Student: What is the target?

Tutor: A CENP-V/GFA domain-containing protein from a sordariomycete fungus, possibly just one domain of it.

Student: Here is the target sequence: MSQTVRHGSCLCESIQFTVKGEPEKVLLCYCRDCSKNAGGPYQISAKFHATTVKIAKGEDLLRQFTIAKTNSGFEKHKIFCKACGCTLWTIPMSHAGEKYIVRTSLLDGGSVMRVL

And the starting 93-residue minibinder: NPENGKKMIVIEVEDARGSVEIHAASDEEVERAIEHILSSGRRRGASRRDLRAARRAMKRAVRRIRRSPVPLRVRIILAGLAITLTPEPAEDQ

Structure prediction before any mutation:
Amino acid sequence: MSQTVRHGSCLCESIQFTVKGEPEKVLLCYCRDCSKNAGGPYQISAKFHATTVKIAKGEDLLRQFTIAKTNSGFEKHKIFCKACGCTLWTIPMSHAGEKYIVRTSLLDGGSVMRVL
Amino acid sequence: NPENGKKMIVIEVEDARGSVEIHAASDEEVERAIEHILSSGRRRGASRRDLRAARRAMKRAVRRIRRSPVPLRVRIILAGLAITLTPEPAEDQ
Repeated sequence: MSQTVRHGSCLCESIQFTVKGEPEKVLLCYCRDCSKNAGGPYQISAKFHATTVKIAKGEDLLRQFTIAKTNSGFEKHKIFCKACGCTLWTIPMSHAGEKYIVRTSLLDGGSVMRVL
Repeated sequence: NPENGKKMIVIEVEDARGSVEIHAASDEEVERAIEHILSSGRRRGASRRDLRAARRAMKRAVRRIRRSPVPLRVRIILAGLAITLTPEPAEDQ
């Protein structure tokens, strides 16, 4: 069976990427860090296996901000575009880097993804 | 991210189309999550009486979960939404 492929991009559209298939889970997080990162009362994200996320354009613009103090005790890496500052996903090391927590607003059709 | 030393509360909200997982820790965050769920219930036709009952039930569930030495799982139904509250280790986001 074929799976849905969704396209996404950062704010300036210099980074283009795809995700394949449905997310494992759609997440709404109200914690302070997620609120700051989203610029709103909660952050909406979707959990994908790292192998389903492919960079099509602009990989050299990716930058990382590492958050060391987390509830799990493992680091997490915020991946963003250096040109526009747009956050694309977080890579929590509690899953050995195998999961990307992708901000759904960057995905085509992401605003219609179930959120509540 | 357990702010203020409170345990993370995980709230799964499920209907026929699927589910969404909500994470909140502080009392303020939990209150906002509860109000967001109630807003969804209102849009689905829940009565004012049902909304008040669901609010009380979710607040009671959080208190029970936080007081319990063992993990509790509490289910509440509101306007076709299946709401499950649990204490879970926080998933990093």

Where does it sit?

Tutor: Along the target's strand from Lys25 to Cys29, reaching the adjoining Tyr30, the loop around Asn71 and the tail from Arg114 to Leu116. All structures and binding effects here are model predictions, so experiments might show something different.

Student: Does Pro2→Val make this a better or a worse binder?

Tutor: Neither; it is predicted to be comparable. Pro2, in the binder's opening loop, rests against target Asn71, while valine finds no lasting partner. That contact seems dispensable, and the starting design stays.

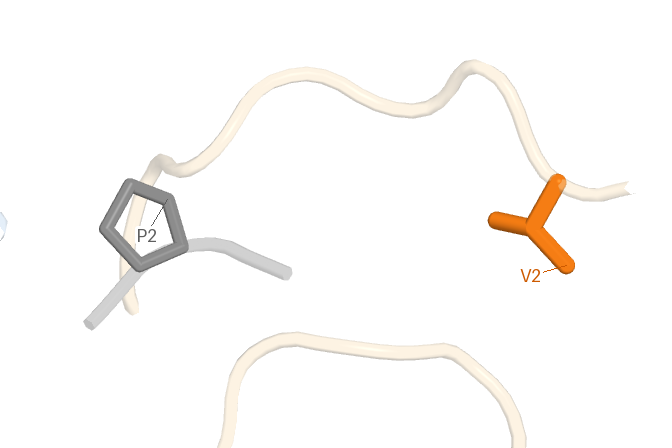
Pro2→Val, with the old binder overlaid on the new pose and no target residue near enough to draw; close-ups show old side chains in gray, new ones in orange and target residues in blue. These views use one predicted model apiece and draw its polar contacts as dashes; the text goes by what most predictions agree on, which may be fewer bonds.

Student: Is the Ile37→Val variant predicted to be the better binder?

Tutor: No, it is predicted comparable. Either side chain in this first-helix position only grazes target Leu116, so removing one carbon probably costs little.

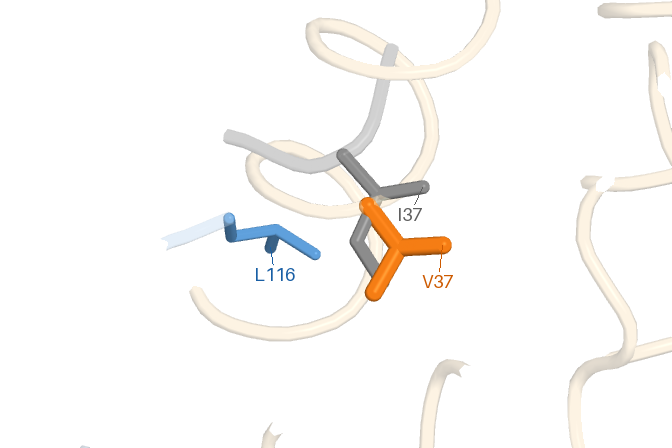
Ile37→Val beside target Leu116.

Student: Would Ala33→Leu hurt the binder's grip?

Tutor: Yes, predicted binding is far weaker. Both residues meet target Tyr30 from the first helix, but with leucine, binder His36 loses target Tyr42 and binder Ser40 loses target Leu116. Leucine may be too long here, nudging the helix out of place.

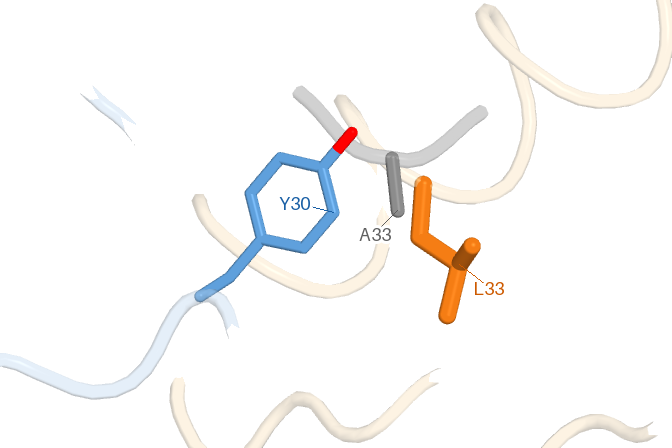
Ala33→Leu beside target Tyr30.

Student: Does the His23→Lys variant bind more tightly than the best design so far?

Tutor: No, modelled binding is essentially unchanged. This position on the binder's second strand keeps its backbone hydrogen bonds to target Leu28 and Tyr30, and its contact with Cys29. Strands pair through their backbones, which may explain the tolerance.

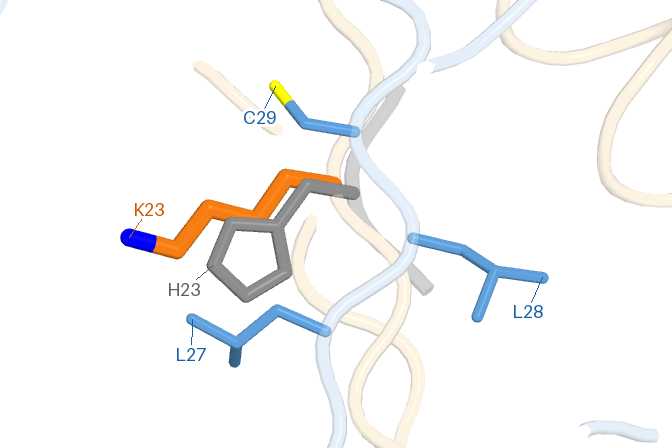
His23→Lys with target Leu27, Leu28 and Cys29.

Student: Does Asp15→Arg + Gly18→Gln sacrifice binding strength?

Tutor: Yes, predicted strength falls. In the loop between the binder's first two strands, Asp15 forms a salt bridge with target Arg114, and Gly18 hydrogen-bonds to it through the backbone. Both links vanish: Arg15 lies against target Leu116, and Gln18 has no stable partner. Putting a positive charge near Arg114 plausibly hurts, but the two mutations' effects can't be separated.

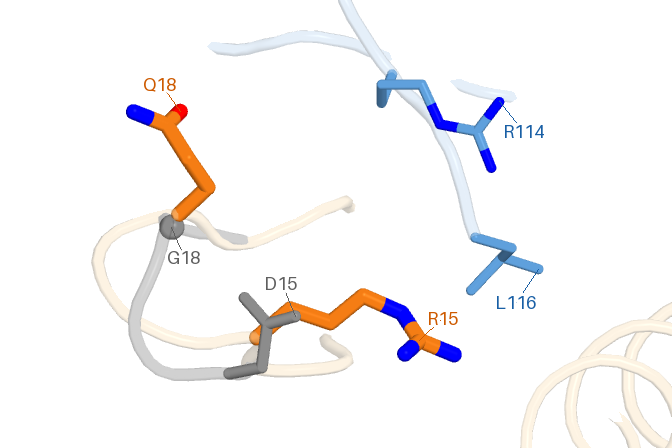
Asp15→Arg + Gly18→Gln with target Arg114 and Leu116.

Student: Glu3→Lys: good idea or bad idea for binding?

Tutor: Neither, really; computed binding holds steady. Neither residue engages the target consistently from the opening loop, so reversing the charge seems to matter little.

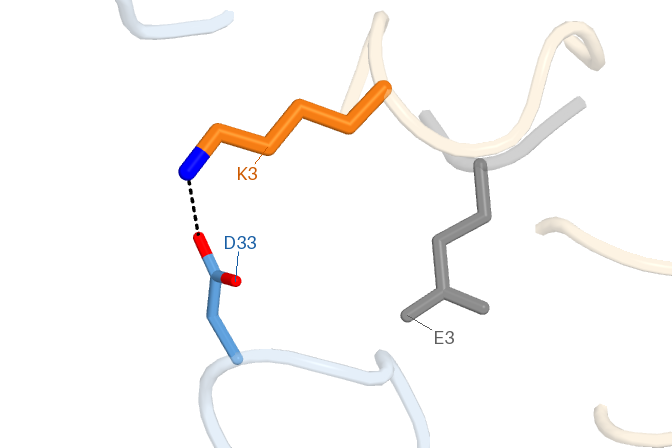
Glu3→Lys near target Asp33, with the old binder overlaid on the new pose.

Student: Would Val13→Ile give a better or a worse binder?

Tutor: A comparable one, by prediction. On the binder's first strand, isoleucine sits against target Leu116 as valine does. Both are branched and hydrophobic, a natural match for leucine.

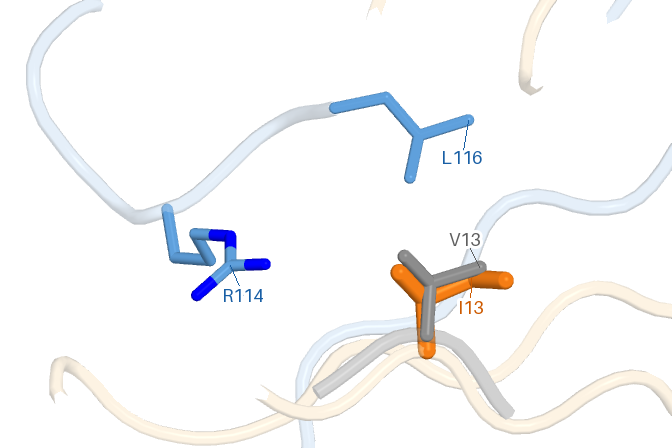
Val13→Ile with target Arg114 and Leu116.

Student: Is the Glu3→Ala variant expected to bind better?

Tutor: No, it is expected to bind about equally. Alanine also lacks a lasting target contact. Negative, positive and small neutral residues all seem acceptable here.

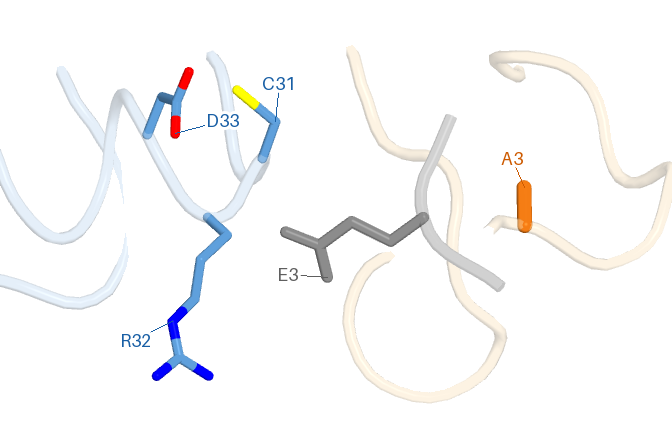
Glu3→Ala near target Cys31, Arg32 and Asp33.

Student: Would Val13→Tyr weaken the hold on the target?

Tutor: Yes, the predicted loss is large. Tyrosine gives up valine's contact with target Leu116, and binder Ser40 loses that partner too. A space that accepts valine or isoleucine is probably too tight for this ring.

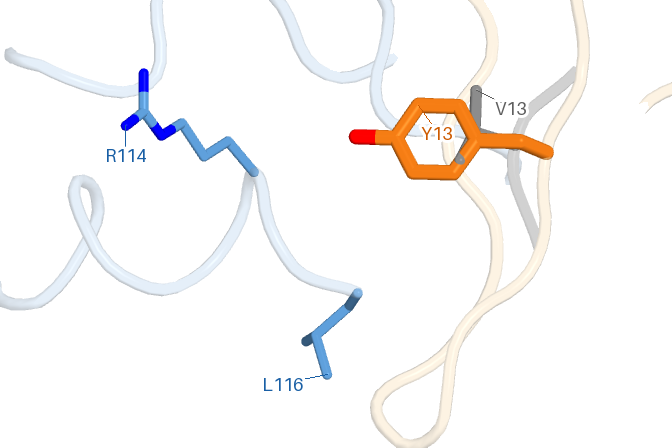
Val13→Tyr with target Arg114 and Leu116.

Student: Does the Ala25→Tyr variant bind more tightly than the best design so far?

Tutor: Yes, it is modelled to bind more tightly. Alanine, in the loop after the binder's second strand, has no regular target contact, whereas tyrosine reaches Cys31 and Asn71. Its broad ring likely fills unused space between those target loops. This becomes the best design so far.

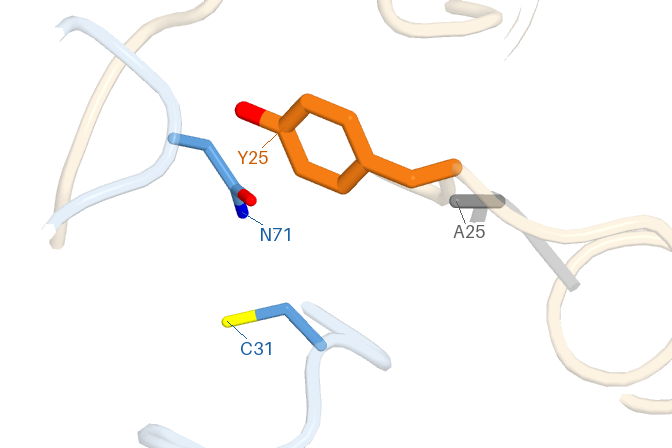
Ala25→Tyr with target Cys31 and Asn71.

Student: On that design, does Gly5→Arg cost binding strength?

Tutor: No, predicted strength is preserved. Glycine in the opening loop has no consistent partner, and arginine only brushes target Asn71. Contacts appear elsewhere, including binder Pro2 with target Phe74, but bring no clear benefit, so Gly5 stays.

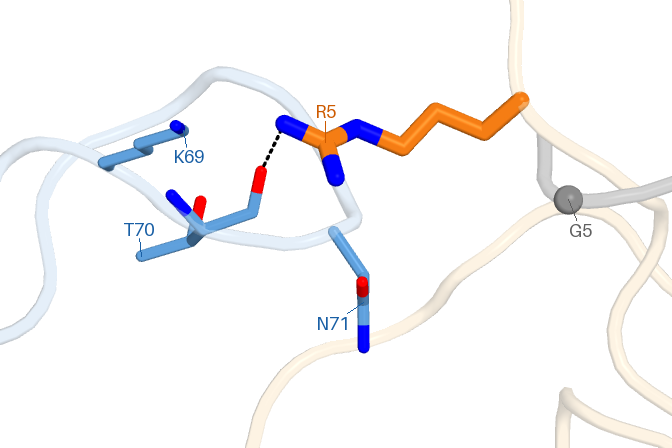
Gly5→Arg near target Lys69, Thr70 and Asn71.

Student: And Ile37→Val with Tyr25 in place: good or bad for binding?

Tutor: Neither; predicted binding holds steady again. Both side chains remain at the fringe of target Leu116, and Ile37 stays.

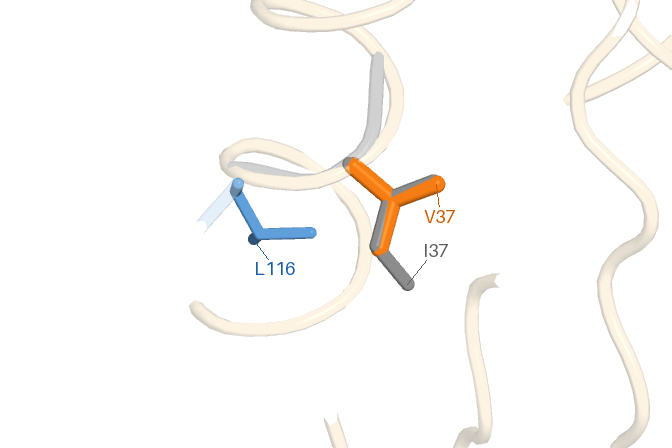
Ile37→Val beside target Leu116, in the Tyr25 design.

Student: Does Arg32→Lys + Arg43→Ile make the binder better or worse?

Tutor: Better, according to the prediction. In the first helix, Lys32 lies against target Tyr30 as arginine does. In the following loop, Ile43 gives up arginine's hydrogen bond to the backbone of target Leu116 and finds no replacement. Meanwhile, binder Arg42 gains a hydrogen bond to the backbone of target Val115 and a contact with Leu116. That rearrangement may help, but neither mutation can be credited alone. Both enter the best design so far.

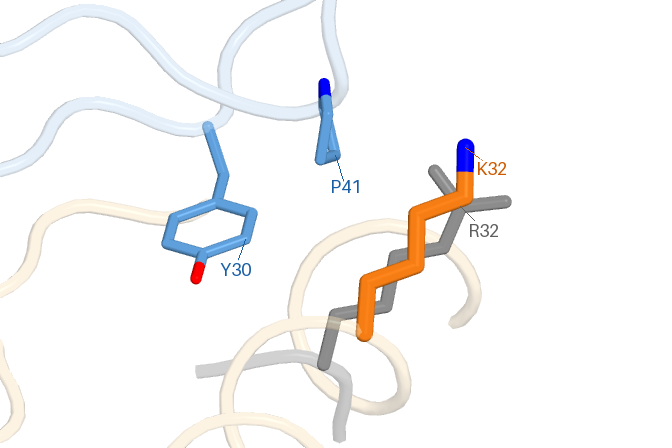
Arg32→Lys with target Tyr30 and Pro41.

Student: Is the Glu91→Lys variant predicted to be the better binder?

Tutor: No, it is predicted far worse. Glu91, in the binder's tail, forms a salt bridge with target Lys47, while lysine has no lasting partner. Replacing attraction with like charges probably explains the drop.

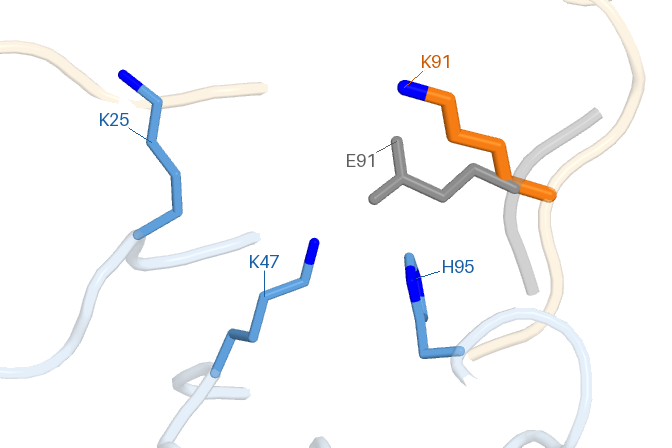
Glu91→Lys with target Lys25, Lys47 and His95.

Student: Would Lys32→Met hurt the grip?

Tutor: Yes, it is expected to weaken binding. Methionine still touches target Tyr30, so the local contacts don't explain the loss. Arginine and lysine share a positive charge that may suit the aromatic ring or the helix surface, but that is an inference.

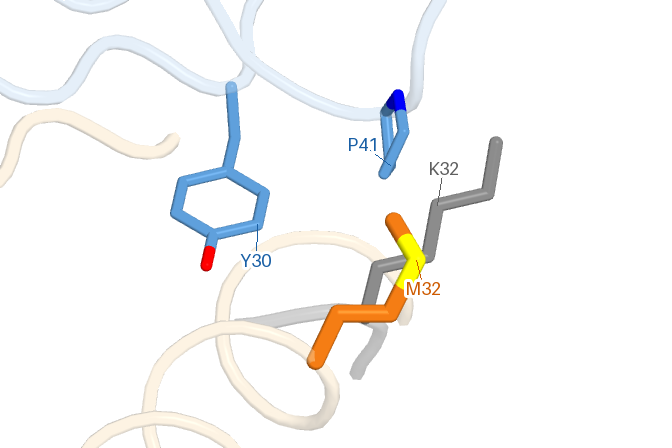
Lys32→Met with target Tyr30 and Pro41.

Student: Does the Val20→Ala variant bind more tightly than the best design so far?

Tutor: No, computed binding is essentially unchanged. Valine on the second strand touches target Leu28, Val115 and Leu116, while alanine keeps only Val115. The lost contacts apparently contribute little, though Val20 stays.

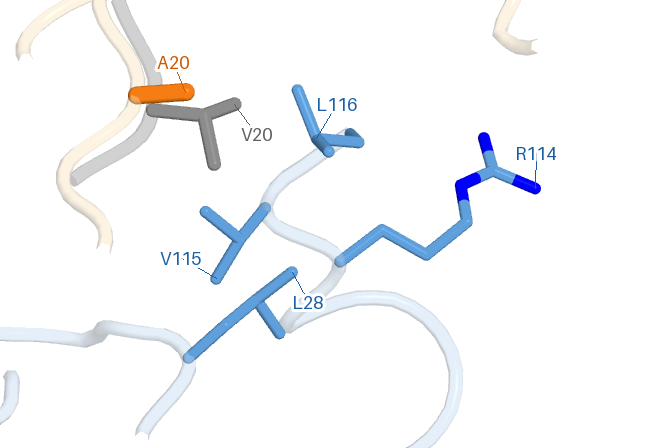
Val20→Ala with target Leu28, Arg114, Val115 and Leu116.

Student: Does Glu29→Asn sacrifice binding strength?

Tutor: Yes, predicted strength drops. Glu29, in the first helix, touches target Tyr30 and Cys31 and hydrogen-bonds to the backbone of target Arg32. Asparagine retains only Tyr30, bonding to its backbone. Binder Glu3 picks up the abandoned partners without making up the loss, suggesting that glutamate's reach or charge matters at position 29.

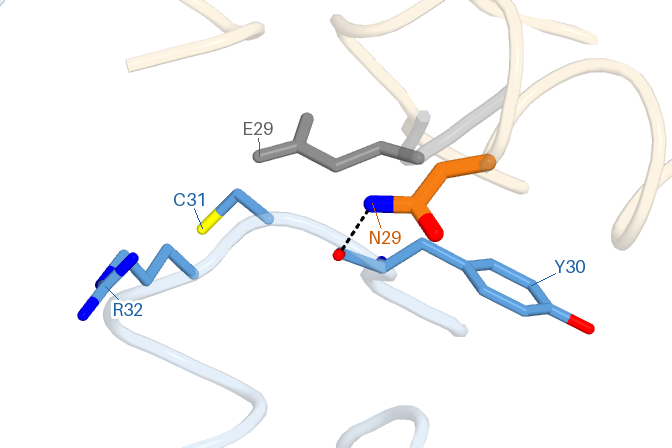
Glu29→Asn with target Tyr30, Cys31 and Arg32.

Student: Ala33→Val: good idea or bad idea for binding?

Tutor: Good idea, as predicted affinity rises. Valine meets target Tyr30 just as alanine does, so no new partner explains the gain. Given leucine's result in the starting design, I infer a small space that valine fills snugly and leucine overfills. This mutation is kept.

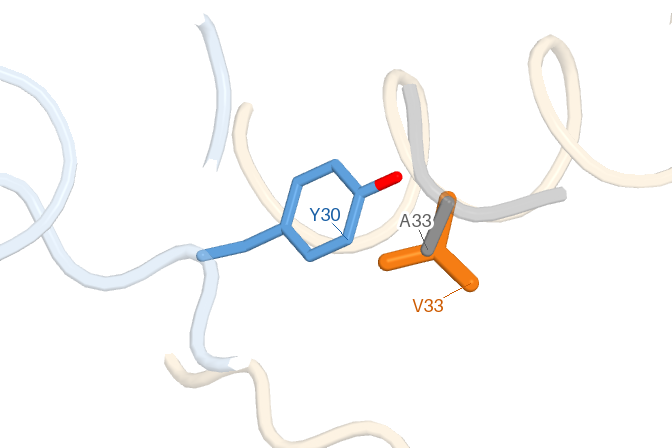
Ala33→Val beside target Tyr30.

Student: Which design is best overall?

Tutor: The one carrying Ala25→Tyr + Arg32→Lys + Ala33→Val + Arg43→Ile. It is predicted to bind far better than the start, with a confidently modelled interface.

Its sequence is: NPENGKKMIVIEVEDARGSVEIHAYSDEEVEKVIEHILSSGRIRGASRRDLRAARRAMKRAVRRIRRSPVPLRVRIILAGLAITLTPEPAEDQ

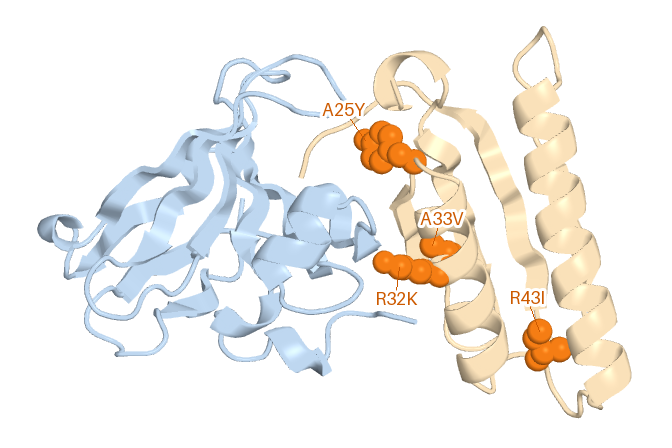
The final complex, with the target pale blue, the binder pale orange and side chains that differ from the start shown as orange spheres.

Student: What does this target want from a binder?

Tutor: The predictions favor a strand that pairs with target Leu28 and Tyr30 through the backbones of binder residues 21 and 23, with some side-chain freedom at 20 and 23. Around target Tyr30, they favor glutamate at binder position 29, lysine or arginine at 32 and valine at 33, with His36 supplying a hydrogen bond. Tyrosine at 25 reaches target Cys31 and Asn71, and valine or isoleucine at 13 suits target Leu116.

They also favor keeping binder Glu91 opposite target Lys47, and Asp15 with Gly18 beside target Arg114. Lys32 and Ile43 are supported as a pair, while binder positions 2, 3, 5 and 37 tolerate the changes tried. The choices predicted to weaken binding, and so to avoid, are tyrosine at 13, leucine at 33, asparagine at 29, methionine at 32, lysine at 91, and arginine at 15 together with glutamine at 18.